# Fitting an antibody to a helical face of intraflagellar transport protein 56-like protein

How do you cover a surface that is oily in some places, charged in others, and open down to the backbone at its glycines? That is the problem posed by this largely helical site on intraflagellar transport protein 56-like protein, from Bilateria. Our binder is an antibody Fv. Every structure and outcome here is computed, and none has been checked by experiment.

Target sequence: MGQFFYSAKAFDLLEKIDTNPEYWEGKRGACCGLFQMIVAKKEPKEMIHEIFTLLRNSSNPQTEQIIKVMKNWGKENNVIV

Starting design: VH: EVQLVESGGGLVQPGGSLRLSCATSGYSSSGLYTHWVRQAPGKGLEWVASIDLTSGTTNYNQRFKGRFTISLDKSKRTAYLQMNSLRAEDTAVYYCASGFFSNFNYWGQGTLVTVSS VL: DIQMTQSPSSLSASVGDRVTITCRASQSIDRFGLIYLHWYQQKPGKAPKVLISYASYLYSGVPSRFSGSGSGTDFTLTISSLQPEDFATYYCQHERSGLWTFGQGTKVEIK

Computed backbone of the complex, before any changes:
Amino acid sequence: MGQFFYSAKAFDLLEKIDTNPEYWEGKRGACCGLFQMIVAKKEPKEMIHEIFTLLRNSSNPQTEQIIKVMKNWGKENNVIV
Amino acid sequence: EVQLVESGGGLVQPGGSLRLSCATSGYSSSGLYTHWVRQAPGKGLEWVASIDLTSGTTNYNQRFKGRFTISLDKSKRTAYLQMNSLRAEDTAVYYCASGFFSNFNYWGQGTLVTVSS
Amino acid sequence: DIQMTQSPSSLSASVGDRVTITCRASQSIDRFGLIYLHWYQQKPGKAPKVLISYASYLYSGVPSRFSGSGSGTDFTLTISSLQPEDFATYYCQHERSGLWTFGQGTKVEIK
């Protein structure tokens, strides 16, 4: 219950310490997993704000596109983001 | 809704070439990657190649590197698989798939490629 | 780089049986509690569909009789009460660093 969130936080911390690409990949994956749990109503909708904060902690150029994909996916699955 | 439709399969002789297409409707919602996955008759699934829809970065199964090339035309919402120097063992159904990250969330119906004399 | 080995290659079972399929990774795939291992069902003539994501998370619309578990190198897919529509081939799949790998598949036949 919150395993994705804690994994995302761990990768976020590791990414701040070291620029290893695997930490960004791990954070992205954990954030995507958490979003899937929100869509499945297994996590609160409010967690979406934590996802966007964690993603935006990176200087990665993919961040806003990923957020756009999540918002668009939510629209197609009748989830308000 | 996301739909993926493969085309371009057919019969080709060994040593020949074929270009497969994967047209995506709902492209902006289909995920972060487009993939090609193949399945030989009676066999399991085998990942072929992927392209990151944001960066254009490609990844290949080592078995196909140098013979197969994945590419993307964002304006047409279409990914391609260029297959060269085809061999009998490349006979398979070729699926395109899209994934949000590490899994394959959406799949096309597959297109059959037969490599035979 | 990481190999995924499924067992058994095939099995026969009756409606109502509990079925367990295993997937073993050639090295540990657990990254800070996040496991990029997924399960798919494929019926004859059809494309695969996702059943389980991240080792244990049931994908939307999948019946609750399906479950996944495991950590480290050993993972299982369980069907608690096999139904006639569960006759299919099941695949595990892992991704790391832009490399996607499938297990060889497990065919489930209803006796």

Binder residues are marked heavy or light, and unmarked residues belong to the target. Numbering runs sequentially along each chain, not by an antibody scheme. Each round mutates the reference, meaning the best design so far, and is compared with it.

## Round 1

Problem: Does light Tyr54→His make this a better binder?

Solution: No, it is predicted to make a worse one. In the reference, this CDR-L2 tyrosine lies against Phe4 and Gly33 and hydrogen-bonds to the Gly29 backbone. The shorter histidine may be unable to do both, though the variant cannot be placed reliably enough to tell. The reference stays.

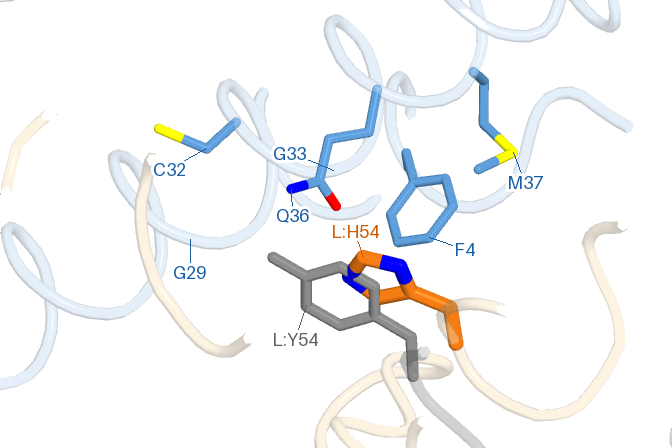
Light Tyr54→His near target Phe4, Gly29 and Gly33, with the old side chain gray, the new one orange and target residues blue. Throughout, dashed lines are the polar contacts of just the one model drawn; the text counts only contacts that most of the models share.

## Round 2

Problem: Does binding survive light Arg31→Gln + light Tyr54→Val intact?

Solution: No, predicted binding weakens, so both mutations are dropped. Glutamine lacks the charge for light Arg31's salt bridge to Glu22, and valine has neither the ring nor the hydroxyl of light Tyr54. Either could matter, and the new pose is uncertain.

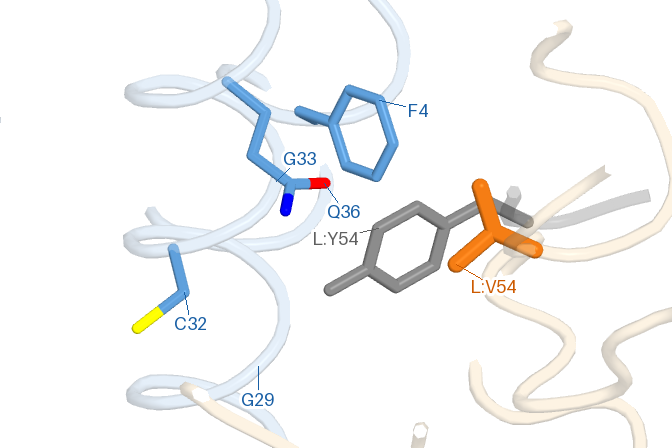
Light Tyr54→Val near target Phe4, Gly29 and Gly33.

## Round 3

Problem: Does light Gly33→Asp + light Tyr57→Arg cost us anything?

Solution: Yes, modelled binding falls, and the reference stays. Light Gly33 only brushes Gln3 and Ser7, while light Tyr57 rests on Phe4 and Met37. New charges may suit this partly oily patch poorly, but there is no dependable pose to confirm it.

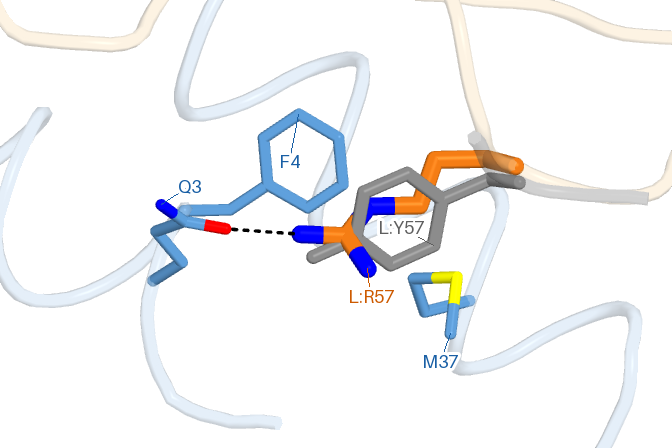
Light Tyr57→Arg near target Gln3, Phe4 and Met37.

## Round 4

Problem: Does heavy Leu32→Phe + heavy Phe100→Tyr hurt or help?

Solution: Neither, by prediction, so the reference stays. Heavy Phe32 keeps leucine's contacts with Ile66 and Val69 and adds Cys32, Phe35 and Met70. Meanwhile heavy position 100 leaves Cys32, Val69 and Met70 for Phe35 and Gln36. One ring seems to take over the other's patch, with no net gain.

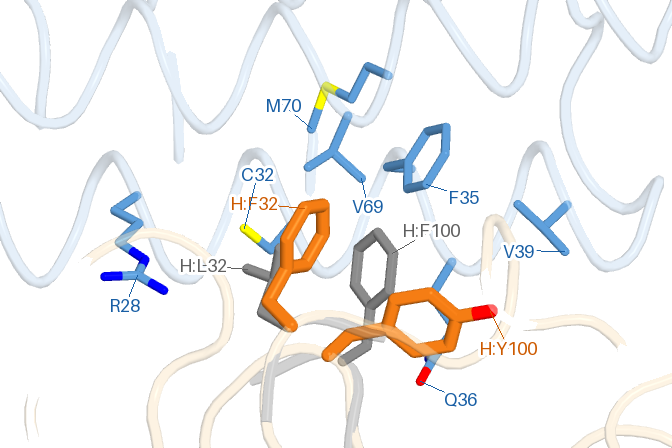
Heavy Leu32→Phe + heavy Phe100→Tyr near target Cys32, Phe35 and Met70, with the old binder laid onto the new pose.

## Round 5

Problem: Is heavy Phe101→Arg something I'd regret ordering?

Solution: Not really; predicted binding is about the same. The CDR-H3 phenylalanine covers Gly29 and Cys32, whereas arginine keeps only Gly29, and heavy Asp52 loses its hydrogen bond to Gln62. These losses appear tolerable, but the mutation is not kept.

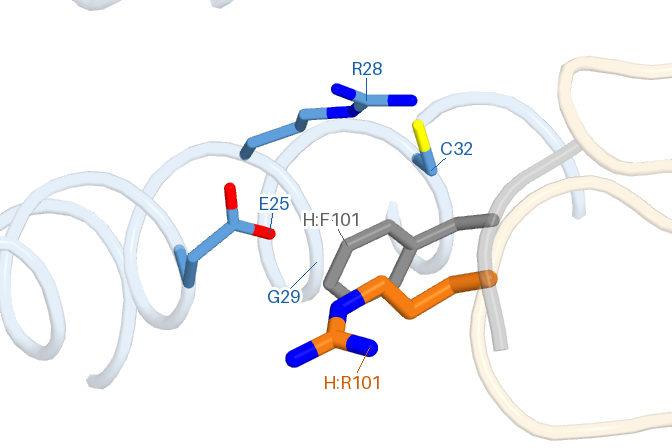
Heavy Phe101→Arg near target Glu25, Arg28, Gly29 and Cys32.

## Round 6

Problem: Might the heavy Phe101→His variant be expected to bind more poorly?

Solution: No; it is expected to bind far better, and it becomes the reference. Histidine still covers Gly29 and Cys32. Elsewhere, heavy Phe100 gains Trp73, light Tyr54 gains Met37, and heavy Asn103 hydrogen-bonds to Gln36, although heavy Asp52's bond to Gln62 goes. The smaller, polar ring may let neighbouring residues settle closer to the helices.

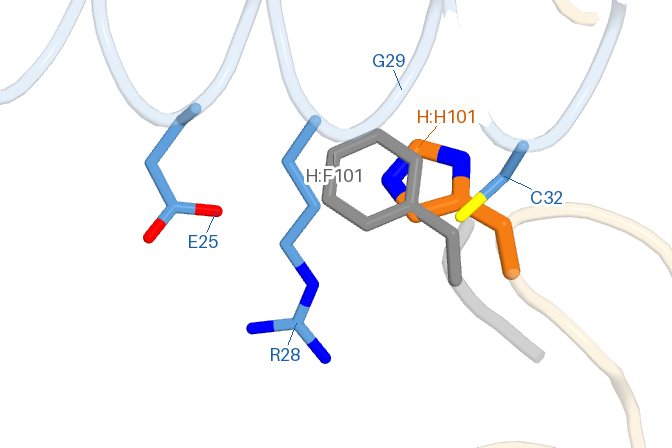
Heavy Phe101→His near target Glu25, Arg28, Gly29 and Cys32.

## Round 7

Problem: Does heavy Leu32→Ala + heavy Asn105→Lys + light Phe32→Gly improve the binder?

Solution: No, the prediction is far worse, and the reference stays. Heavy Leu32 normally meets Ile66 and Val69, heavy Asn105 hydrogen-bonds to Gln36, and light Phe32 covers Ser7, Phe11 and Leu14. Stripping hydrophobic bulk from both chains is a plausible cause, but the pose is unresolved and no single mutation can be blamed.

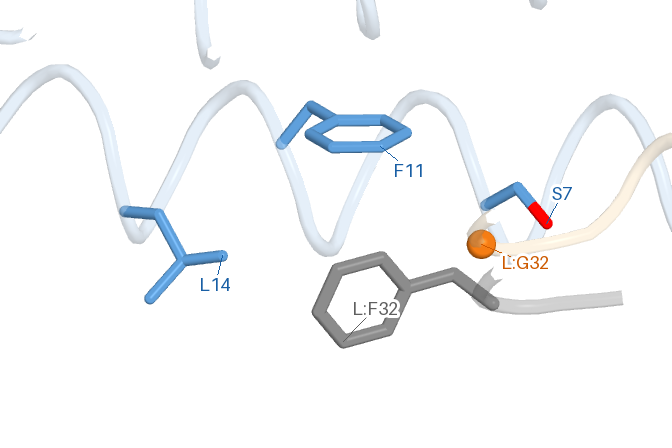
Light Phe32→Gly near target Ser7, Phe11 and Leu14, with the variant laid onto the earlier design's pose.

## Round 8

Problem: Does binding survive heavy Ser30→Gly + heavy Thr54→Ile + heavy Asn103→Phe intact?

Solution: Yes, and it is predicted to improve, so all three enter the reference. In CDR-H2, heavy Ile54 extends threonine's contact with Gln65 to Gln62 and Ile66, as suits a larger nonpolar side chain. Heavy Phe103 leans on Gln36 where asparagine made a hydrogen bond, and heavy Gly30 grazes Trp73. Heavy Tyr27 and heavy Ser28 also reach Glu76 and Asn72, respectively. The credit belongs to the set.

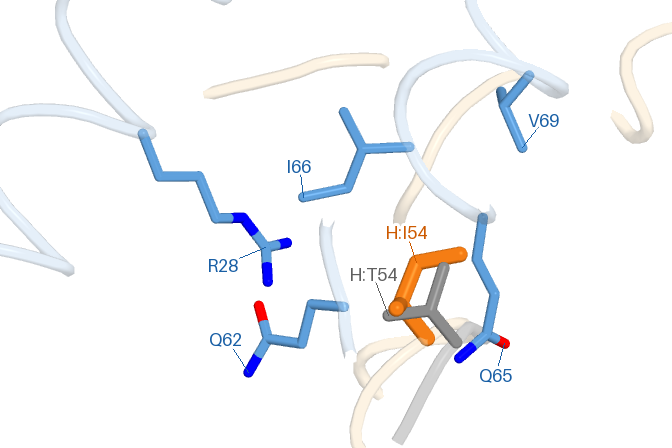
Heavy Thr54→Ile near target Gln62, Gln65 and Ile66.

## Round 9

Problem: Does light Leu34→Gln + light Ile35→Thr cost us any binding?

Solution: Yes, the computed loss is large, and neither is kept. In CDR-L1, light Gln34 retains leucine's contacts with Gln3, Phe4 and Ser7, adding a hydrogen bond to the Gln3 backbone. Light position 35 has no lasting target contact before or after. The damage may be indirect: heavy Phe100 loses Met70, and heavy His101 loses the hydrogen bond it makes to the Gly29 backbone in the reference.

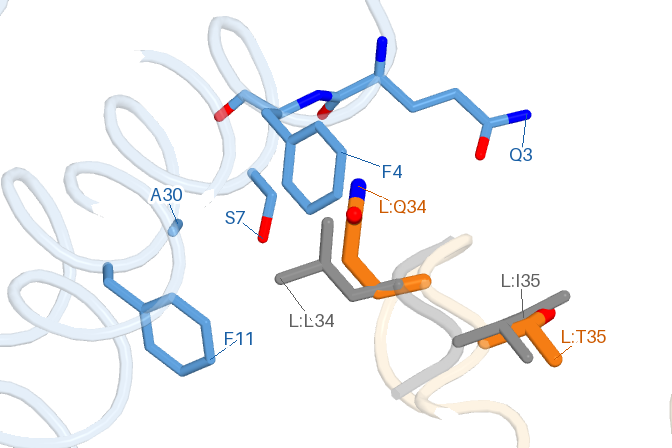
Light Leu34→Gln + light Ile35→Thr near target Gln3, Phe4 and Ser7.

## Round 10

Problem: Does heavy His101→Tyr hurt or help?

Solution: It hurts predicted binding, so histidine stays. Tyrosine still covers Gly29 and Cys32 and adds Arg28, but its hydrogen bond goes to the backbone of Glu25 instead of Gly29. The longer side chain probably overshoots a spot that histidine fits.

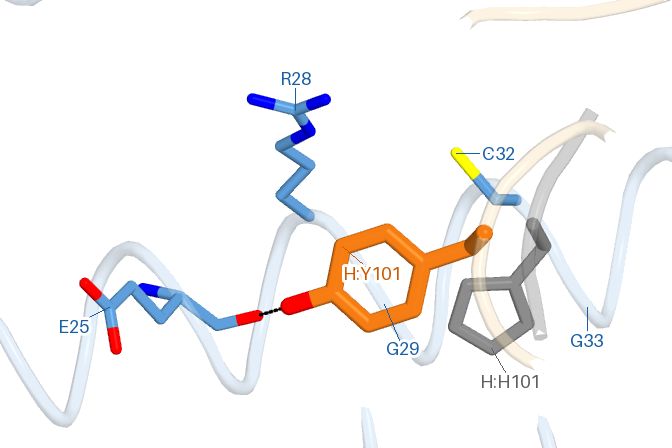
Heavy His101→Tyr near target Glu25, Arg28, Gly29 and Cys32.

## Round 11

Problem: Would I regret ordering heavy His101→Tyr + light Leu34→Gln + light Ile35→Thr?

Solution: Probably; modelled binding gets much worse, and the reference stays. Heavy Tyr101 lacks the bond to Gly29, and heavy Phe100 leaves Cys32. Light Gln34 bonds to the Gln3 backbone but gives up Ser7. Tyrosine does not rescue the pair from round 9.

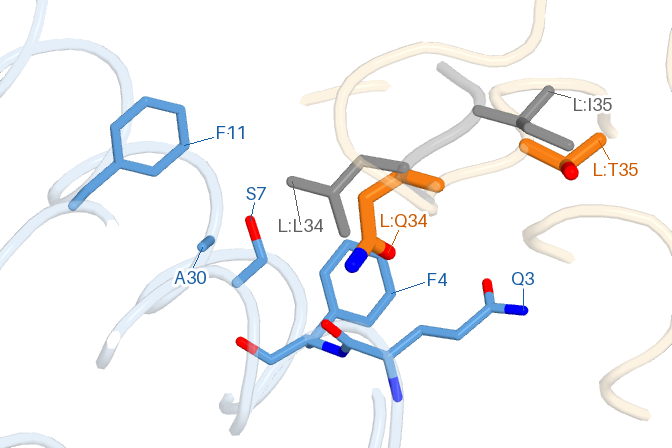
Light Leu34→Gln + light Ile35→Thr beside target Gln3, Phe4 and Ser7.

## Round 12

Problem: Might light Leu34→Gln alone be expected to bind more poorly?

Solution: Yes, poorer binding is expected, so the reference stays. Glutamine hydrogen-bonds to Ser7 but abandons Gln3 and Phe4. Heavy Phe100 loses Val69 and Met70, and heavy His101 loses its bond to Gly29. The drop is smaller than in round 9, suggesting that light Ile35 matters, perhaps by supporting its loop.

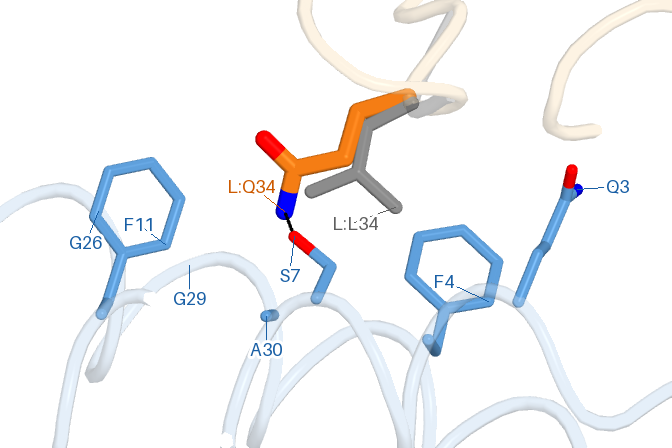
Light Leu34→Gln near target Gln3, Phe4 and Ser7.

## Round 13

Problem: Does heavy Gly31→Pro + heavy Phe103→Trp + light Gly33→Pro make a better binder?

Solution: No, a much worse one by prediction, and none is kept. The binder shifts: light Pro33 meets Ala10 and Phe11, heavy Trp103 only skims Phe4 instead of resting on Gln36, and CDR-H1 loses contacts with Val69, Asn72 and Glu76. Rigid prolines may reshape the loops, or tryptophan may be too bulky.

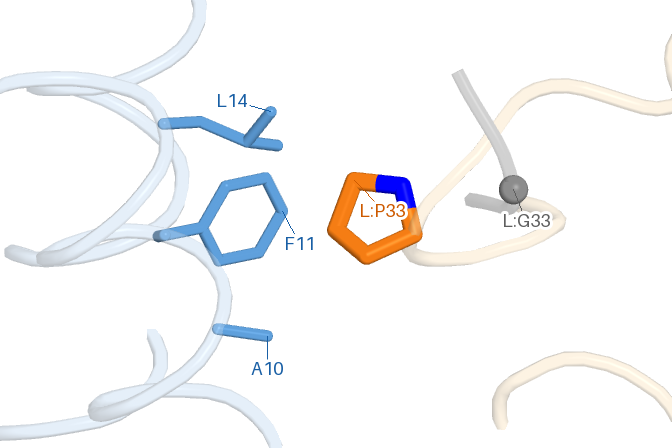
Light Gly33→Pro near target Ala10, Phe11 and Leu14, with the old binder laid onto the new pose.

## Round 14

Problem: Does binding survive heavy Ile54→His intact?

Solution: No, predicted binding weakens sharply, so isoleucine stays. Histidine touches Gln65 and bonds to it through its own backbone, but loses Gln62 and Ile66. The binder moves, and heavy Ser28 leaves Asn72 and Trp73. This spot seems to prefer a branched aliphatic group to a polar ring.

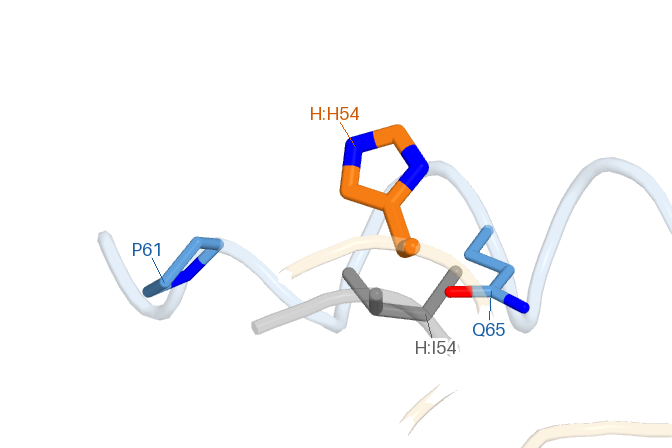
Heavy Ile54→His near target Pro61 and Gln65, with the old binder laid onto the new pose.

## Round 15

Problem: Does heavy His101→Tyr + light Leu34→Gln cost us anything?

Solution: Yes, computed binding falls, and the reference stays. Heavy Tyr101 again bonds to the Glu25 backbone, while light Gln34 trades Gln3 and Phe4 for contact with Ala30 and hydrogen bonds to Ser7 and the Gly26 backbone. The loss is milder than in round 11, which again points to a cost from light Thr35.

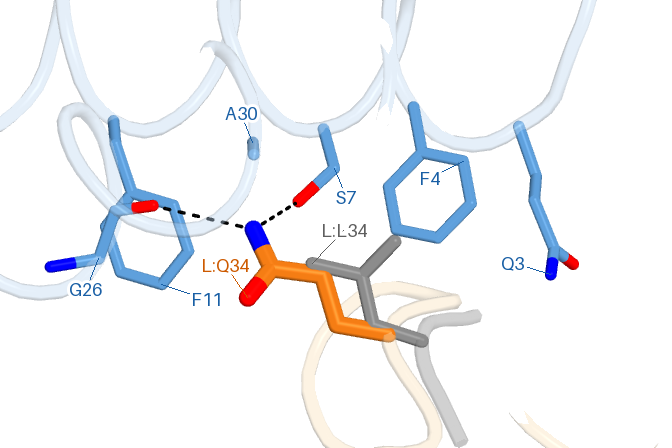
Light Leu34→Gln near target Ser7, Gly26 and Ala30.

## Round 16

Problem: Does light Tyr57→Met hurt or help?

Solution: Neither; predicted binding holds, and tyrosine stays. Methionine lies against Met37 and Lys42 just as tyrosine does, suggesting that nonpolar bulk matters more here than the ring or hydroxyl.

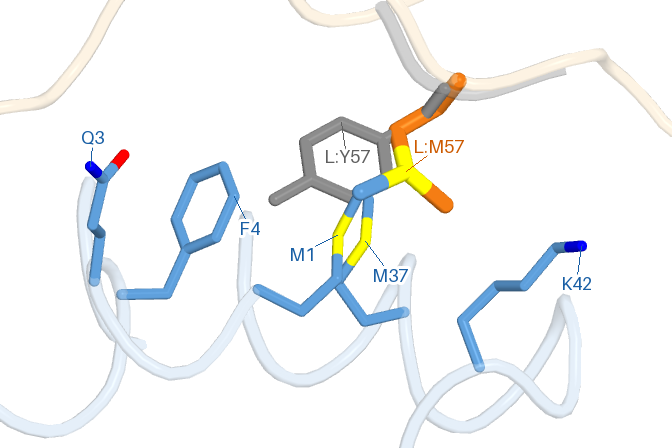
Light Tyr57→Met near target Phe4, Met37 and Lys42.

## Round 17

Problem: Is heavy Ser29→Ala + heavy Ser102→Thr something I'd regret ordering?

Solution: Not really; modelled binding is essentially unchanged, and the reference stays. Neither position holds a stable target contact before or after, so these conservative changes probably have little to disturb.

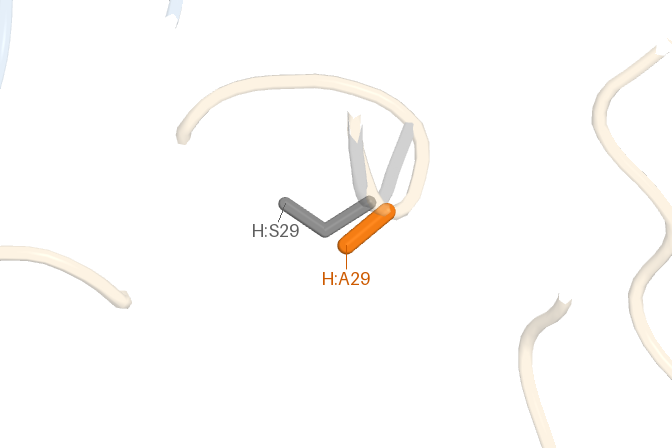
Heavy Ser29→Ala, with no target residue close enough to draw.

## Round 18

Problem: Might heavy Gly31→Ile + light Leu34→Gln be expected to bind more poorly?

Solution: No; better binding is predicted, and the pair enters the reference. Light Gln34 leaves Gln3 and Phe4 and hydrogen-bonds to Ser7 and the Gly26 backbone. Heavy Ile31 makes no lasting contact, where glycine grazed Val69 and Trp73. However, heavy Ser29 takes over Asn72 and Trp73 from heavy Ser28 and bonds to Glu76. Since light Gln34 alone does worse, heavy Ile31 makes the difference, perhaps by rearranging CDR-H1. Its effect without the glutamine is untested.

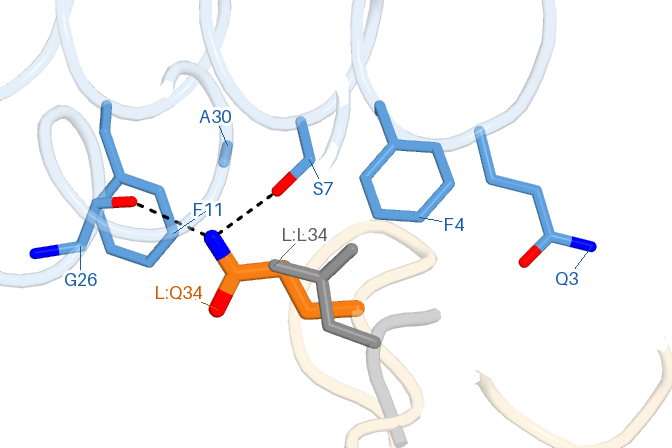
Light Leu34→Gln near target Phe4, Ser7 and Gly26.

## What this target wants

The best design comes from round 18 and is predicted to bind far better than the start, with a confidently modelled interface. It carries heavy Ser30→Gly + heavy Gly31→Ile + heavy Thr54→Ile + heavy Phe101→His + heavy Asn103→Phe + light Leu34→Gln.

Final design: VH: EVQLVESGGGLVQPGGSLRLSCATSGYSSGILYTHWVRQAPGKGLEWVASIDLISGTTNYNQRFKGRFTISLDKSKRTAYLQMNSLRAEDTAVYYCASGFHSFFNYWGQGTLVTVSS VL: DIQMTQSPSSLSASVGDRVTITCRASQSIDRFGQIYLHWYQQKPGKAPKVLISYASYLYSGVPSRFSGSGSGTDFTLTISSLQPEDFATYYCQHERSGLWTFGQGTKVEIK

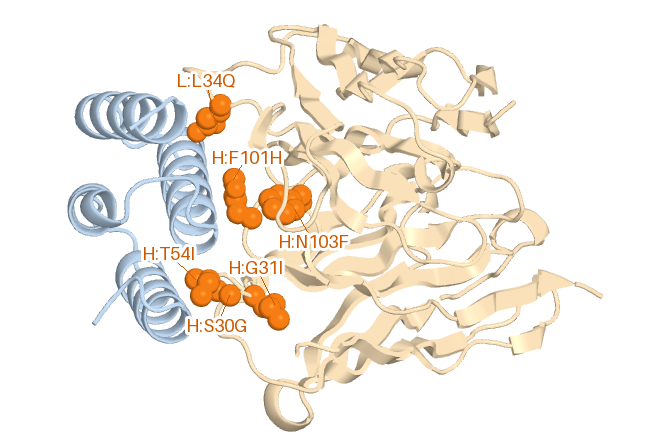
The final complex, with the target pale blue, the binder pale orange and side chains that differ from the start as orange spheres.

At the centre, the predictions favor a compact, hydrogen-bonding histidine at heavy 101, against Gly29, Cys32 and Gly33. Beside it, heavy Phe100 covers Cys32, Met70 and Trp73, while heavy Phe103, heavy Asn105 and light Tyr54 surround Gln36.

Farther out, they favor nonpolar bulk: isoleucine at heavy 54, tyrosine or methionine at light 57, and probably large hydrophobic side chains at heavy 32 and light 32. Polar contacts complete the modelled interface, with heavy Tyr27 and heavy Ser29 bonding to Glu76, and salt bridges from heavy Asp52 to Arg28 and from light Arg31 to Glu22.

The predictions argue against histidine at heavy 54 or light 54, tyrosine in place of heavy His101, and threonine at light 35, at least beside light Gln34. That glutamine is favored only together with heavy Ile31. Combinations that strip hydrophobic side chains or put prolines into the loops also fare poorly. Judge each mutation by the whole interface, because a new local hydrogen bond can come with losses in another loop.